Shaping a two-helix minibinder against a DUF3848 protein

The starting design is a 64-residue minibinder whose two helices lie against a largely helical surface of a DUF3848 domain-containing protein from Eubacteriales.

Target sequence: MKKKSIGTENSAGMEKEDTMPVFFMEESIMLEAEYEKAREEIGWKGNSVLEEERIQTLQLIFQRAWRYQERGMLDEIILGFVRKKTGMIQKAKTKGELQEISKPPRPVYNGNGFTPGKYDTEEEELLVWSLTCLKAPLNNQAYERYKELFCRLLPEKAKILFPEMNENNQAKVA

Starting binder: MTKKEKYFKEFEKAKKRFKDAIKFSRKVIKEGGDEDALEIADKRLEITYNNAMFVLFLMKLEFS

The predicted pose of the binder on its target:
Amino acid sequence: MKKKSIGTENSAGMEKEDTMPVFFMEESIMLEAEYEKAREEIGWKGNSVLEEERIQTLQLIFQRAWRYQERGMLDEIILGFVRKKTGMIQKAKTKGELQEISKPPRPVYNGNGFTPGKYDTEEEELLVWSLTCLKAPLNNQAYERYKELFCRLLPEKAKILFPEMNENNQAKVA
Amino acid sequence: MTKKEKYFKEFEKAKKRFKDAIKFSRKVIKEGGDEDALEIADKRLEITYNNAMFVLFLMKLEFS
Repeated sequence: MKKKSIGTENSAGMEKEDTMPVFFMEESIMLEAEYEKAREEIGWKGNSVLEEERIQTLQLIFQRAWRYQERGMLDEIILGFVRKKTGMIQKAKTKGELQEISKPPRPVYNGNGFTPGKYDTEEEELLVWSLTCLKAPLNNQAYERYKELFCRLLPEKAKILFPEMNENNQAKVA
Repeated sequence: MTKKEKYFKEFEKAKKRFKDAIKFSRKVIKEGGDEDALEIADKRLEITYNNAMFVLFLMKLEFS
């Protein structure tokens, strides 16, 4: 797919830097202003300790989504991750629940590589493994699980990137 | 169809849900809603605002 710079508002040779950054800045400012105004109109008297923890947790999730995007993860996985985490954050009733939501399980390094952990969702697990592989190798069990998650969550990409995994999956019954 | 069109469509949908949450909050205020109704309105505002901000964030990363 050819990528073209989009100049929707100011296309006079500033399509990459001025048009899109200005759009994103203006939309962000307008969304924030509307949110603040609506909360003031409600008269909600400010955040409880739990609401402050929710805001901080959302910011951490947003920062992780940024890092995943920089690493080239597919948008659908990142969107799924954020949607599920946001739903969990909304339902959380304690600070401890929010802390668990914001922390991925930590894979254990045993000198031969990382081992599998437990995760809230398969989307989160795939994203965490993608980042973990950049730091040190996975052991055989973790690597096989990483490939299985990739094939399950991203089957079209897996066909292109790991054609041998499709054959191995079909043949592993042996 | 296009990746850009898909993202803009998702952003417009997220903004609509946020605007609907604003309309809901104003209706609750106009009808003199109690603390429970105001809390529900506040939660809808927060969720829909953050969802719209995240979609906008992904568009910024993809199309900057």

The binder's Phe11, Phe18, Tyr49, Ala52 and Met53 gather around the target's Leu31. One end of its second helix meets target Ile42 and Trp44, and the other reaches target Phe24, Trp66 and Gln69. Salt bridges dot the margins.

Every structure here is a model, and every verdict on binding is a prediction from a computed interface, with nothing measured. Each round edits the best binder so far, called the template, and is compared with it.

1. Q: Binder Phe18 rests against target Leu31, Glu34 and Tyr35. What does Phe18Thr do?

A: The variant ranks lower, and the model cannot place it reliably. A small polar side chain probably cannot cover the surface that the ring does.

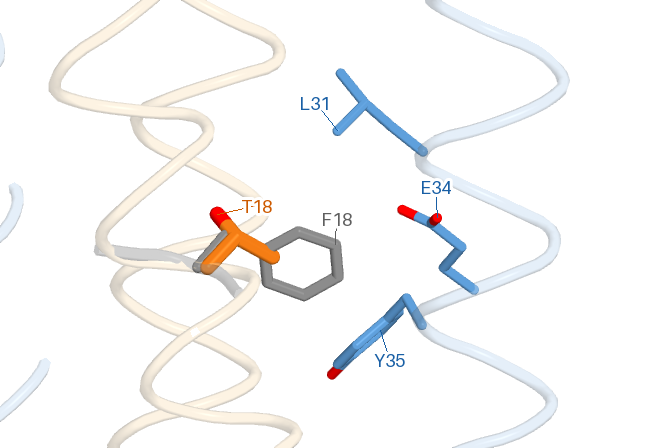
Phe18Thr, overlaid on the template's pose, by target Leu31, Glu34 and Tyr35; close-ups show old side chains gray, new ones orange and target residues blue. Only one of the repeated predictions is pictured each time, with dashes for its possible hydrogen bonds; the description keeps to bonds found in a majority of the models.

2. Q: Binder Glu10 pairs with target Arg83, Phe18 is as before, Asp42 meets target Arg39 and Trp44, and Leu58 grazes target Leu79. What about Glu10Met + Phe18Ala + Asp42Tyr + Leu58Asn?

A: The modelled interaction gets weaker, and the pose is uncertain. Losing the ring again may matter, but so may losing the salt bridges.

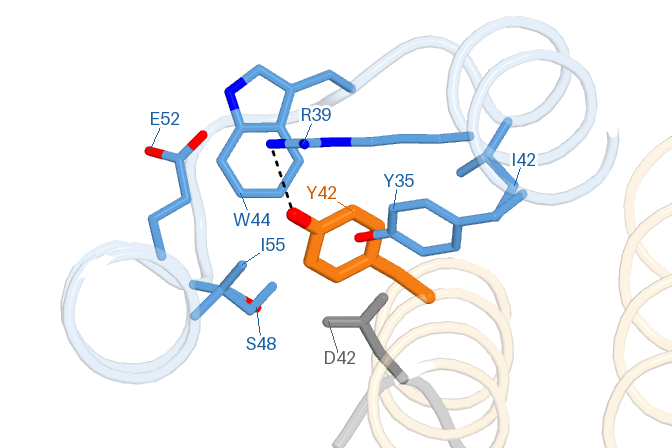
Asp42Tyr among target Tyr35, Arg39, Ile42 and Trp44.

3. Q: Binder Leu38, early in the second helix, touches target Ile42. How does Leu38Lys fare?

A: It ranks higher and becomes the template. Lysine keeps Ile42 and reaches target Trp44, while binder Val28 and Ala41 replace Ser25 against Ile42. Its long, flexible chain may lie along these nonpolar groups with the charge left in water.

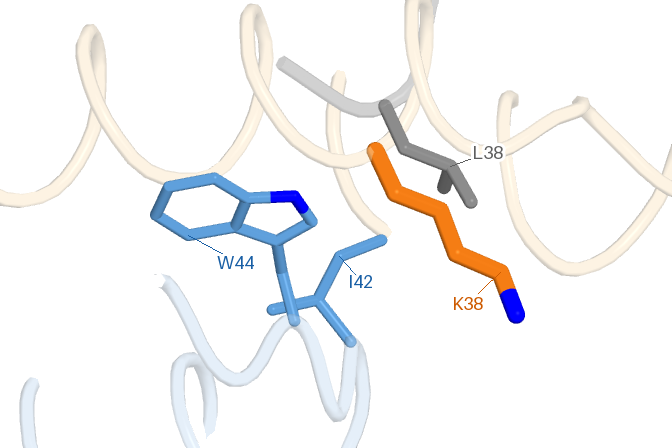
Leu38Lys beside target Ile42 and Trp44.

4. Q: Next door, binder Glu39 lies on target Trp44. What follows from Glu39Leu?

A: The edit is predicted to destabilize the complex. Leucine keeps Trp44 and also meets target Glu51, whose charge may be poorly served by a purely nonpolar neighbour.

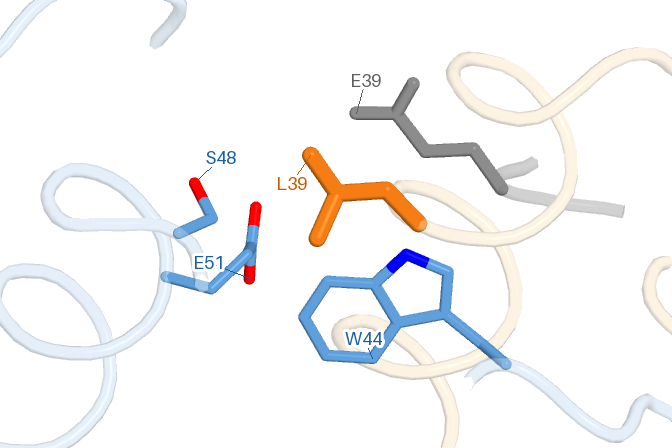
Glu39Leu near target Trp44, Ser48 and Glu51.

5. Q: Binder Lys4, near the start of the chain, touches target Met20. Does Lys4Val change things?

A: The ranking hardly moves, and the template stays. Valine finds no lasting partner and the binder shifts, suggesting that the Met20 contact is dispensable.

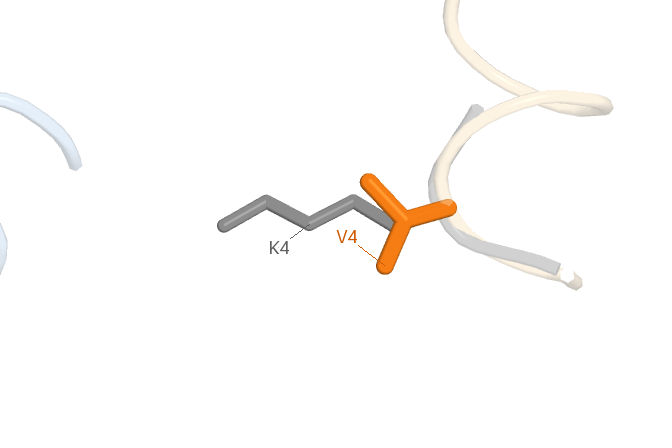
Lys4Val, with the old binder overlaid on the new pose and no target residue near enough to draw.

6. Q: Binder Phe8 touches target Met20 and Phe23, Phe18 and Ala52 share target Leu31, and Leu58 brushes target Ile78 and Leu79. How about Phe8Leu + Phe18Trp + Ala52Val + Leu58Ile?

A: The variant ranks far lower, with no dependable pose. Enlarging both residues beside Leu31 could crowd that patch, although no edit can be singled out.

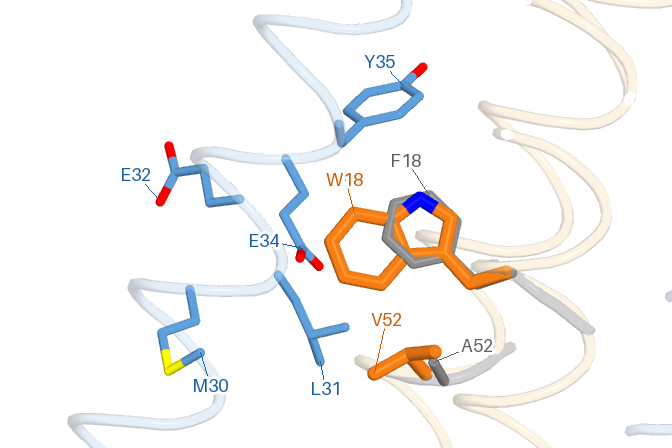
Phe18Trp and Ala52Val, overlaid on the template's pose, around target Leu31, Glu34 and Tyr35.

7. Q: Binder Tyr7 leans on target Asp75, and Lys43 sits near the like-charged target Arg54. What comes of Tyr7Asn + Lys43Phe?

A: The modelled interaction is about as strong, so neither edit is kept. Asn7 hydrogen-bonds to Asp75, and Phe43 spreads across target Glu51, Arg54, Ile55, Leu58, Ile89 and Gln90. Binder Lys4 and Phe8 lose their contacts, however, so gains and losses may cancel.

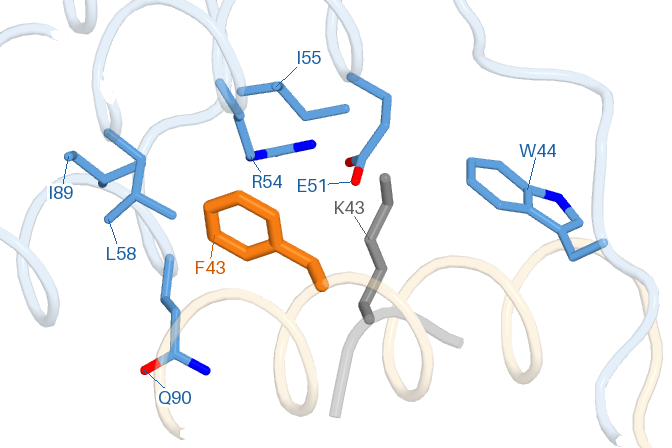
Lys43Phe among target Glu51, Arg54, Ile55, Leu58, Ile89 and Gln90.

8. Q: Binder Lys6 and Lys19 pair with target Glu76 and Glu34, respectively. Ile29 touches target Glu41 and Ile42, and Lys43 still faces Arg54. What about Lys6Arg + Lys19Phe + Ile29Val + Lys43Ser?

A: Together they are predicted to stabilize the complex, and all enter the template. Arg6 keeps its bridge and adds packing, Phe19 trades a bridge for target Met30, Val29 retains Ile42, and Ser43 only skims Arg54. Extra nonpolar contact and less repulsion are plausible reasons, but the credit cannot be divided.

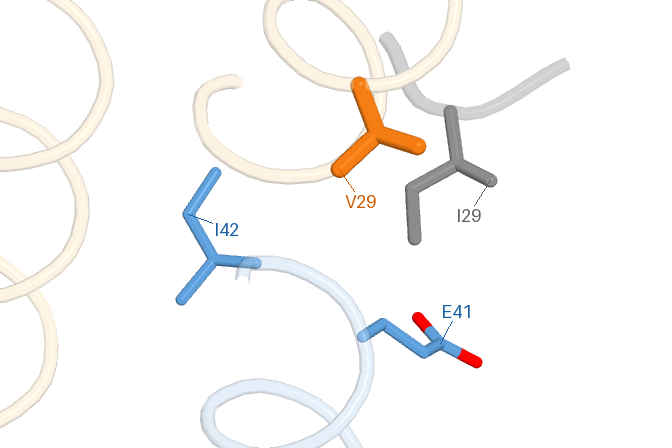
Ile29Val beside target Glu41 and Ile42.

9. Q: Binder Asp42 bridges to target Arg39 and touches Trp44, while binder Asn51 sits against target Thr86. Where does Asp42Ser + Asn51Ile land?

A: It ranks lower. Ser42 keeps Trp44 but gives up the bridge, and Ile51 adds target Val82. Either the lost charge pair or a nonpolar group against Thr86's hydroxyl could be responsible.

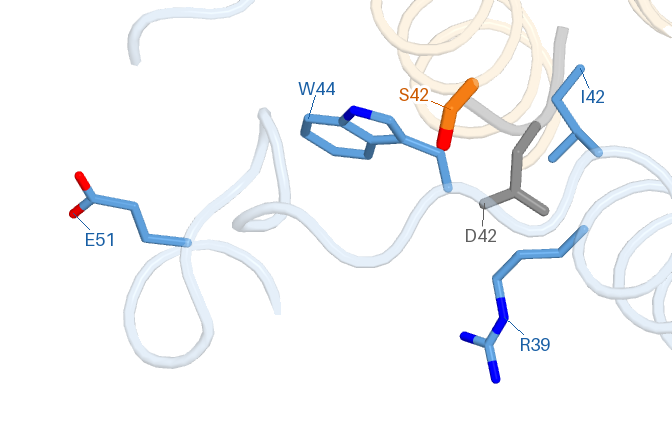
Asp42Ser near target Arg39, Ile42, Trp44 and Glu51.

10. Q: Binder Ile47 meets target Arg54, Ile89 and Gln90. Binder Leu58 lies against target Gln69, with a backbone hydrogen bond to it. What does Ile47Leu + Leu58Gln bring?

A: The modelled interaction gets weaker. Leu47 keeps the same partners, and Gln58 hydrogen-bonds to Gln69 but stops packing against it. That lost nonpolar contact may be the cost, though the edits are not separated.

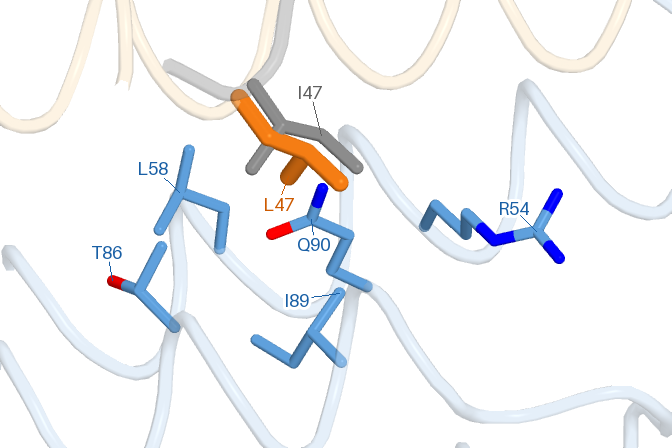
Ile47Leu among target Arg54, Leu58, Thr86, Ile89 and Gln90.

11. Q: Binder Ile47 is as before, Leu56 covers target Phe24, Glu27 and Ser28, Lys60 touches Phe24, and Leu61 meets target Trp66 and Gln69. How does Ile47Phe + Leu56His + Lys60Met + Leu61Asn fare?

A: It ranks far lower, and the pose shifts. Phe47 moves to target Leu58, His56 keeps only Phe24 and hydrogen-bonds to its backbone, Met60 adds Trp66, and Asn61 loses it. Replacing leucines with polar groups on this aromatic surface is one likely cause.

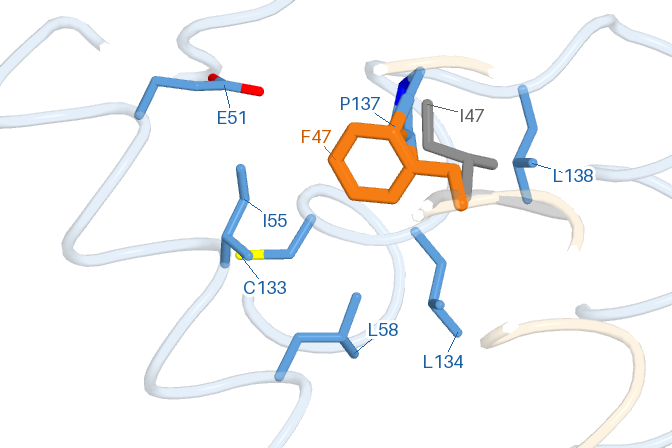
Ile47Phe, with the old binder overlaid on the new pose, near target Glu51, Ile55, Leu58 and Leu134.

12. Q: Binder Val55 has no regular target partner, and Asp42 still meets target Arg39 and Trp44. What happens with Asp42Ser + Val55Phe?

A: The pair is predicted to destabilize the complex. Ser42 again loses the bridge. Phe55 reaches target Leu79 and Val82, but binder Lys4 and Phe8 leave target Met20, so the ring may fit only by displacing other contacts.

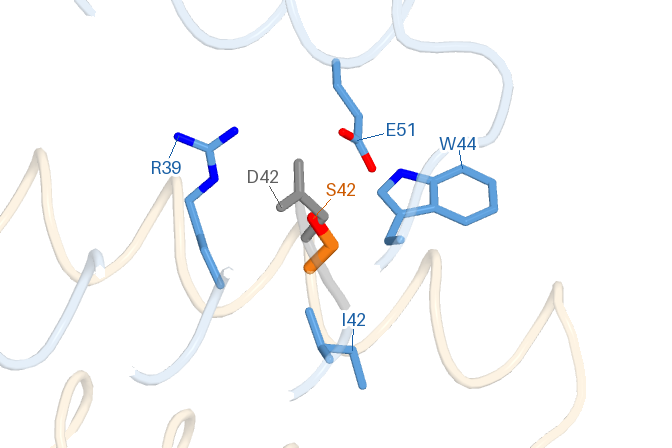
Asp42Ser with target Arg39, Ile42, Trp44 and Glu51.

13. Q: Binder Glu35 touches target Trp44. What is the effect of Glu35Asp, one carbon shorter?

A: The design ranks lower. Aspartate still touches Trp44, and the contacts offer no clear explanation.

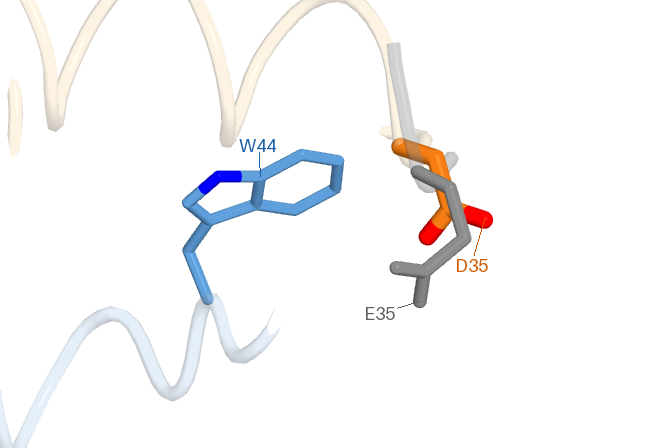
Glu35Asp beside target Trp44.

14. Q: Binder Asn51 lies against target Thr86. How does Asn51Phe do there?

A: The modelled interaction gets weaker. The ring finds no stable contact, the binder shifts, and its Phe63 leaves target Met20. Together with round 9, this suggests that the site prefers a compact polar residue.

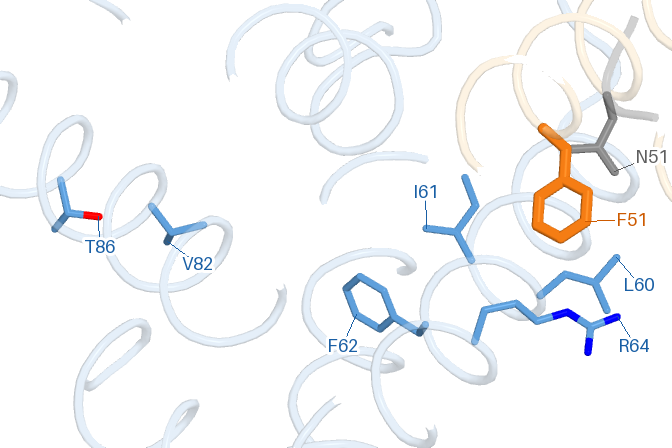
Asn51Phe near target Ile61, Phe62, Val82 and Thr86.

15. Q: Binder Asp42 retains its bridge to target Arg39 and its contact with Trp44. What does Asp42Asn do alone?

A: The ranking is essentially unchanged, and aspartate stays. Asparagine keeps Trp44 without the bridge, so that charge pair seems to contribute little. This points suspicion toward the accompanying edits in rounds 9 and 12, although serine itself is not tested alone.

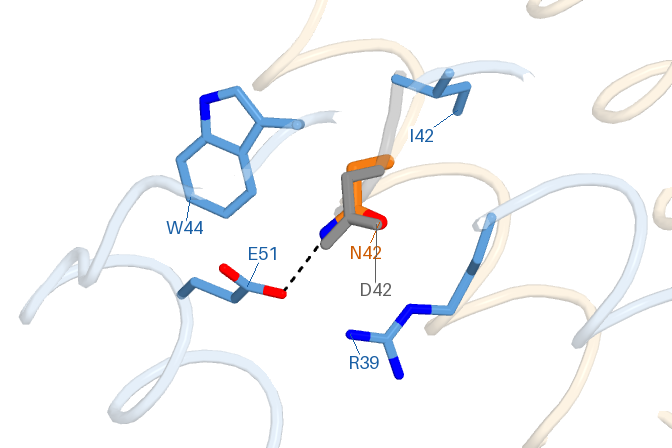
Asp42Asn near target Arg39, Ile42, Trp44 and Glu51.

16. Q: Binder Glu39 touches target Trp44 and hydrogen-bonds to target Ser48, and Asp42 is as before. What about Glu39Arg + Asp42Ser?

A: The modelled interaction gets stronger, and both edits join the template. Both residues keep Trp44. The binder's new Arg39 forms a salt bridge with target Glu51, despite nearby target Arg54, while Ser42 drops the old bridge. Arginine plausibly supplies the countercharge that leucine lacks in round 4, though it is not tried by itself.

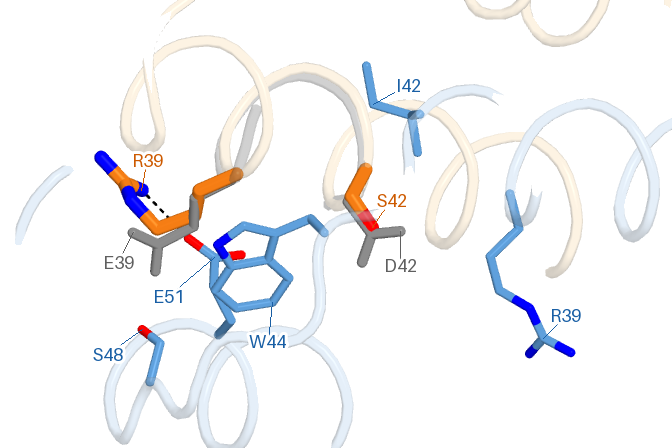
Glu39Arg and Asp42Ser among target Arg39, Trp44, Ser48 and Glu51.

17. Q: Binder Glu46 lies against target Tyr35 and Ile55. How does Glu46Gln compare?

A: It ranks about level and is not adopted. Glutamine keeps both partners and hydrogen-bonds to target Asn47, but binder Lys38 and Arg39 lose target Trp44. Shape may matter more than charge at this position.

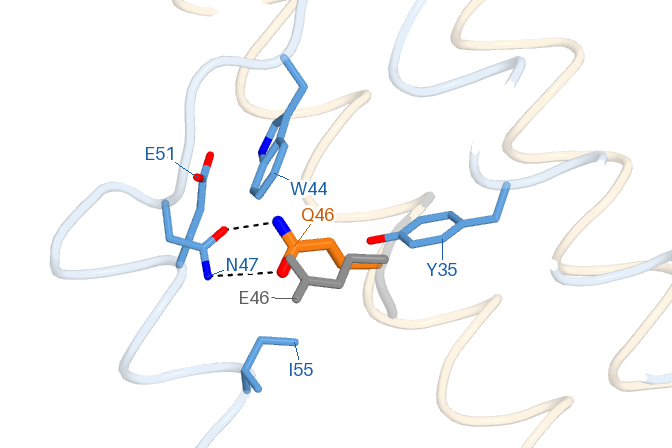
Glu46Gln among target Tyr35, Trp44, Asn47, Glu51 and Ile55.

18. Q: Binder Lys4, Ser42 and Arg44 touch target Met20, Trp44 and Gln90, respectively, and the terminal Ser64 grazes target Phe24. What results from Lys4His + Ser42Asp + Arg44Thr + Ser64Glu?

A: The set is predicted to destabilize the complex greatly. Asp42 regains its bridge to target Arg39, but His4, Thr44 and Glu64 find no lasting partners and the pose shifts. The change toward negative charge may suit the target's acidic patches poorly, though the cause is not isolated.

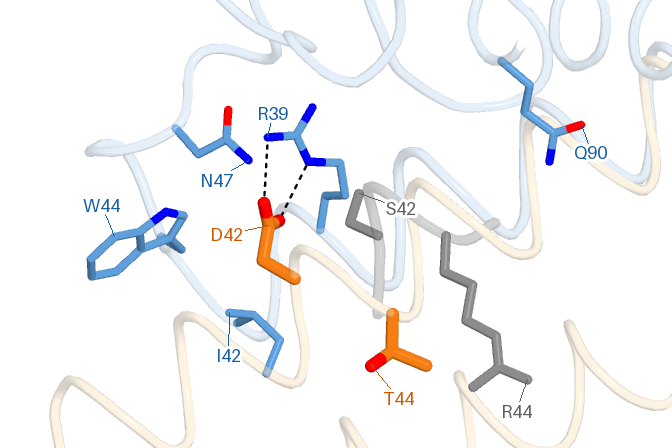
Ser42Asp and Arg44Thr near target Arg39, Trp44, Asn47 and Gln90.

19. Q: Binder Leu58 hydrogen-bonds through its backbone to target Gln69. What does Leu58Arg do?

A: It ranks far lower. Arginine lies against Gln69 and bridges to target Asp75, but the backbone bond goes, as does the distant bridge from binder Arg39 to target Glu51. The longer side chain may disturb how the whole helix sits. Every variant replacing this leucine ranks lower, though only this one changes it alone.

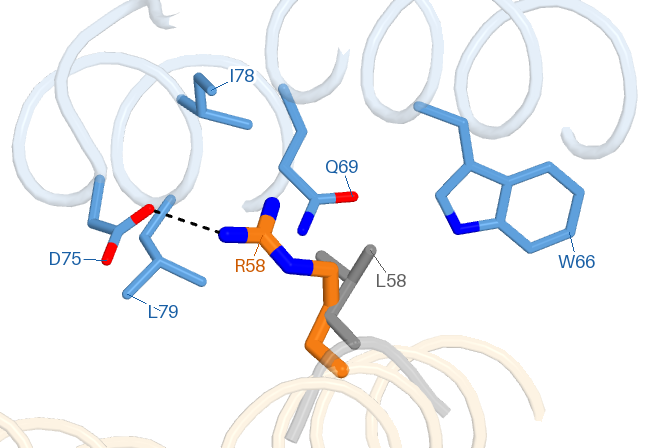
Leu58Arg among target Trp66, Gln69, Asp75, Ile78 and Leu79.

The best design is the template from round 16, carrying Lys6Arg + Lys19Phe + Ile29Val + Leu38Lys + Glu39Arg + Asp42Ser + Lys43Ser. It ranks far higher than the start, and its interface is predicted with confidence.

Final binder: MTKKERYFKEFEKAKKRFFDAIKFSRKVVKEGGDEDAKRIASSRLEITYNNAMFVLFLMKLEFS

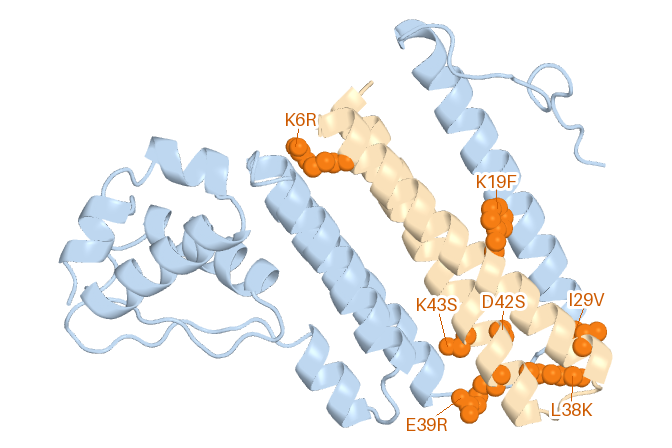
The final complex, with the target pale blue, the binder pale orange and side chains that differ from the start as orange spheres.

What does this target want? The predictions favor keeping a nonpolar core: binder Phe11, Phe18, Tyr49, Ala52 and Met53 around target Leu31, and Phe54, Leu56, Phe57 and Leu61 against target Phe62, Phe24 and Trp66. Within that group, only Phe18 is tested alone. They also favor leucine at binder position 58 and a compact polar residue at 51, where asparagine hydrogen-bonds to target Thr86.

Near target Ile42, Trp44 and Glu51, they favor long basic side chains at binder positions 38 and 39, with glutamate kept at 35. These come with serines at 42 and 43, the latter finally hydrogen-bonding to target Glu51 and Arg54. Binder Arg6, Phe19 and Val29 are supported only as part of a group.

The predictions argue against shrinking binder Phe18, putting leucine at 39 or adding bulk at 51 and 58, and less directly against crowding target Leu31 or making the core leucines polar. A new salt bridge or extra packing is favored only when the rest of the modelled interface holds.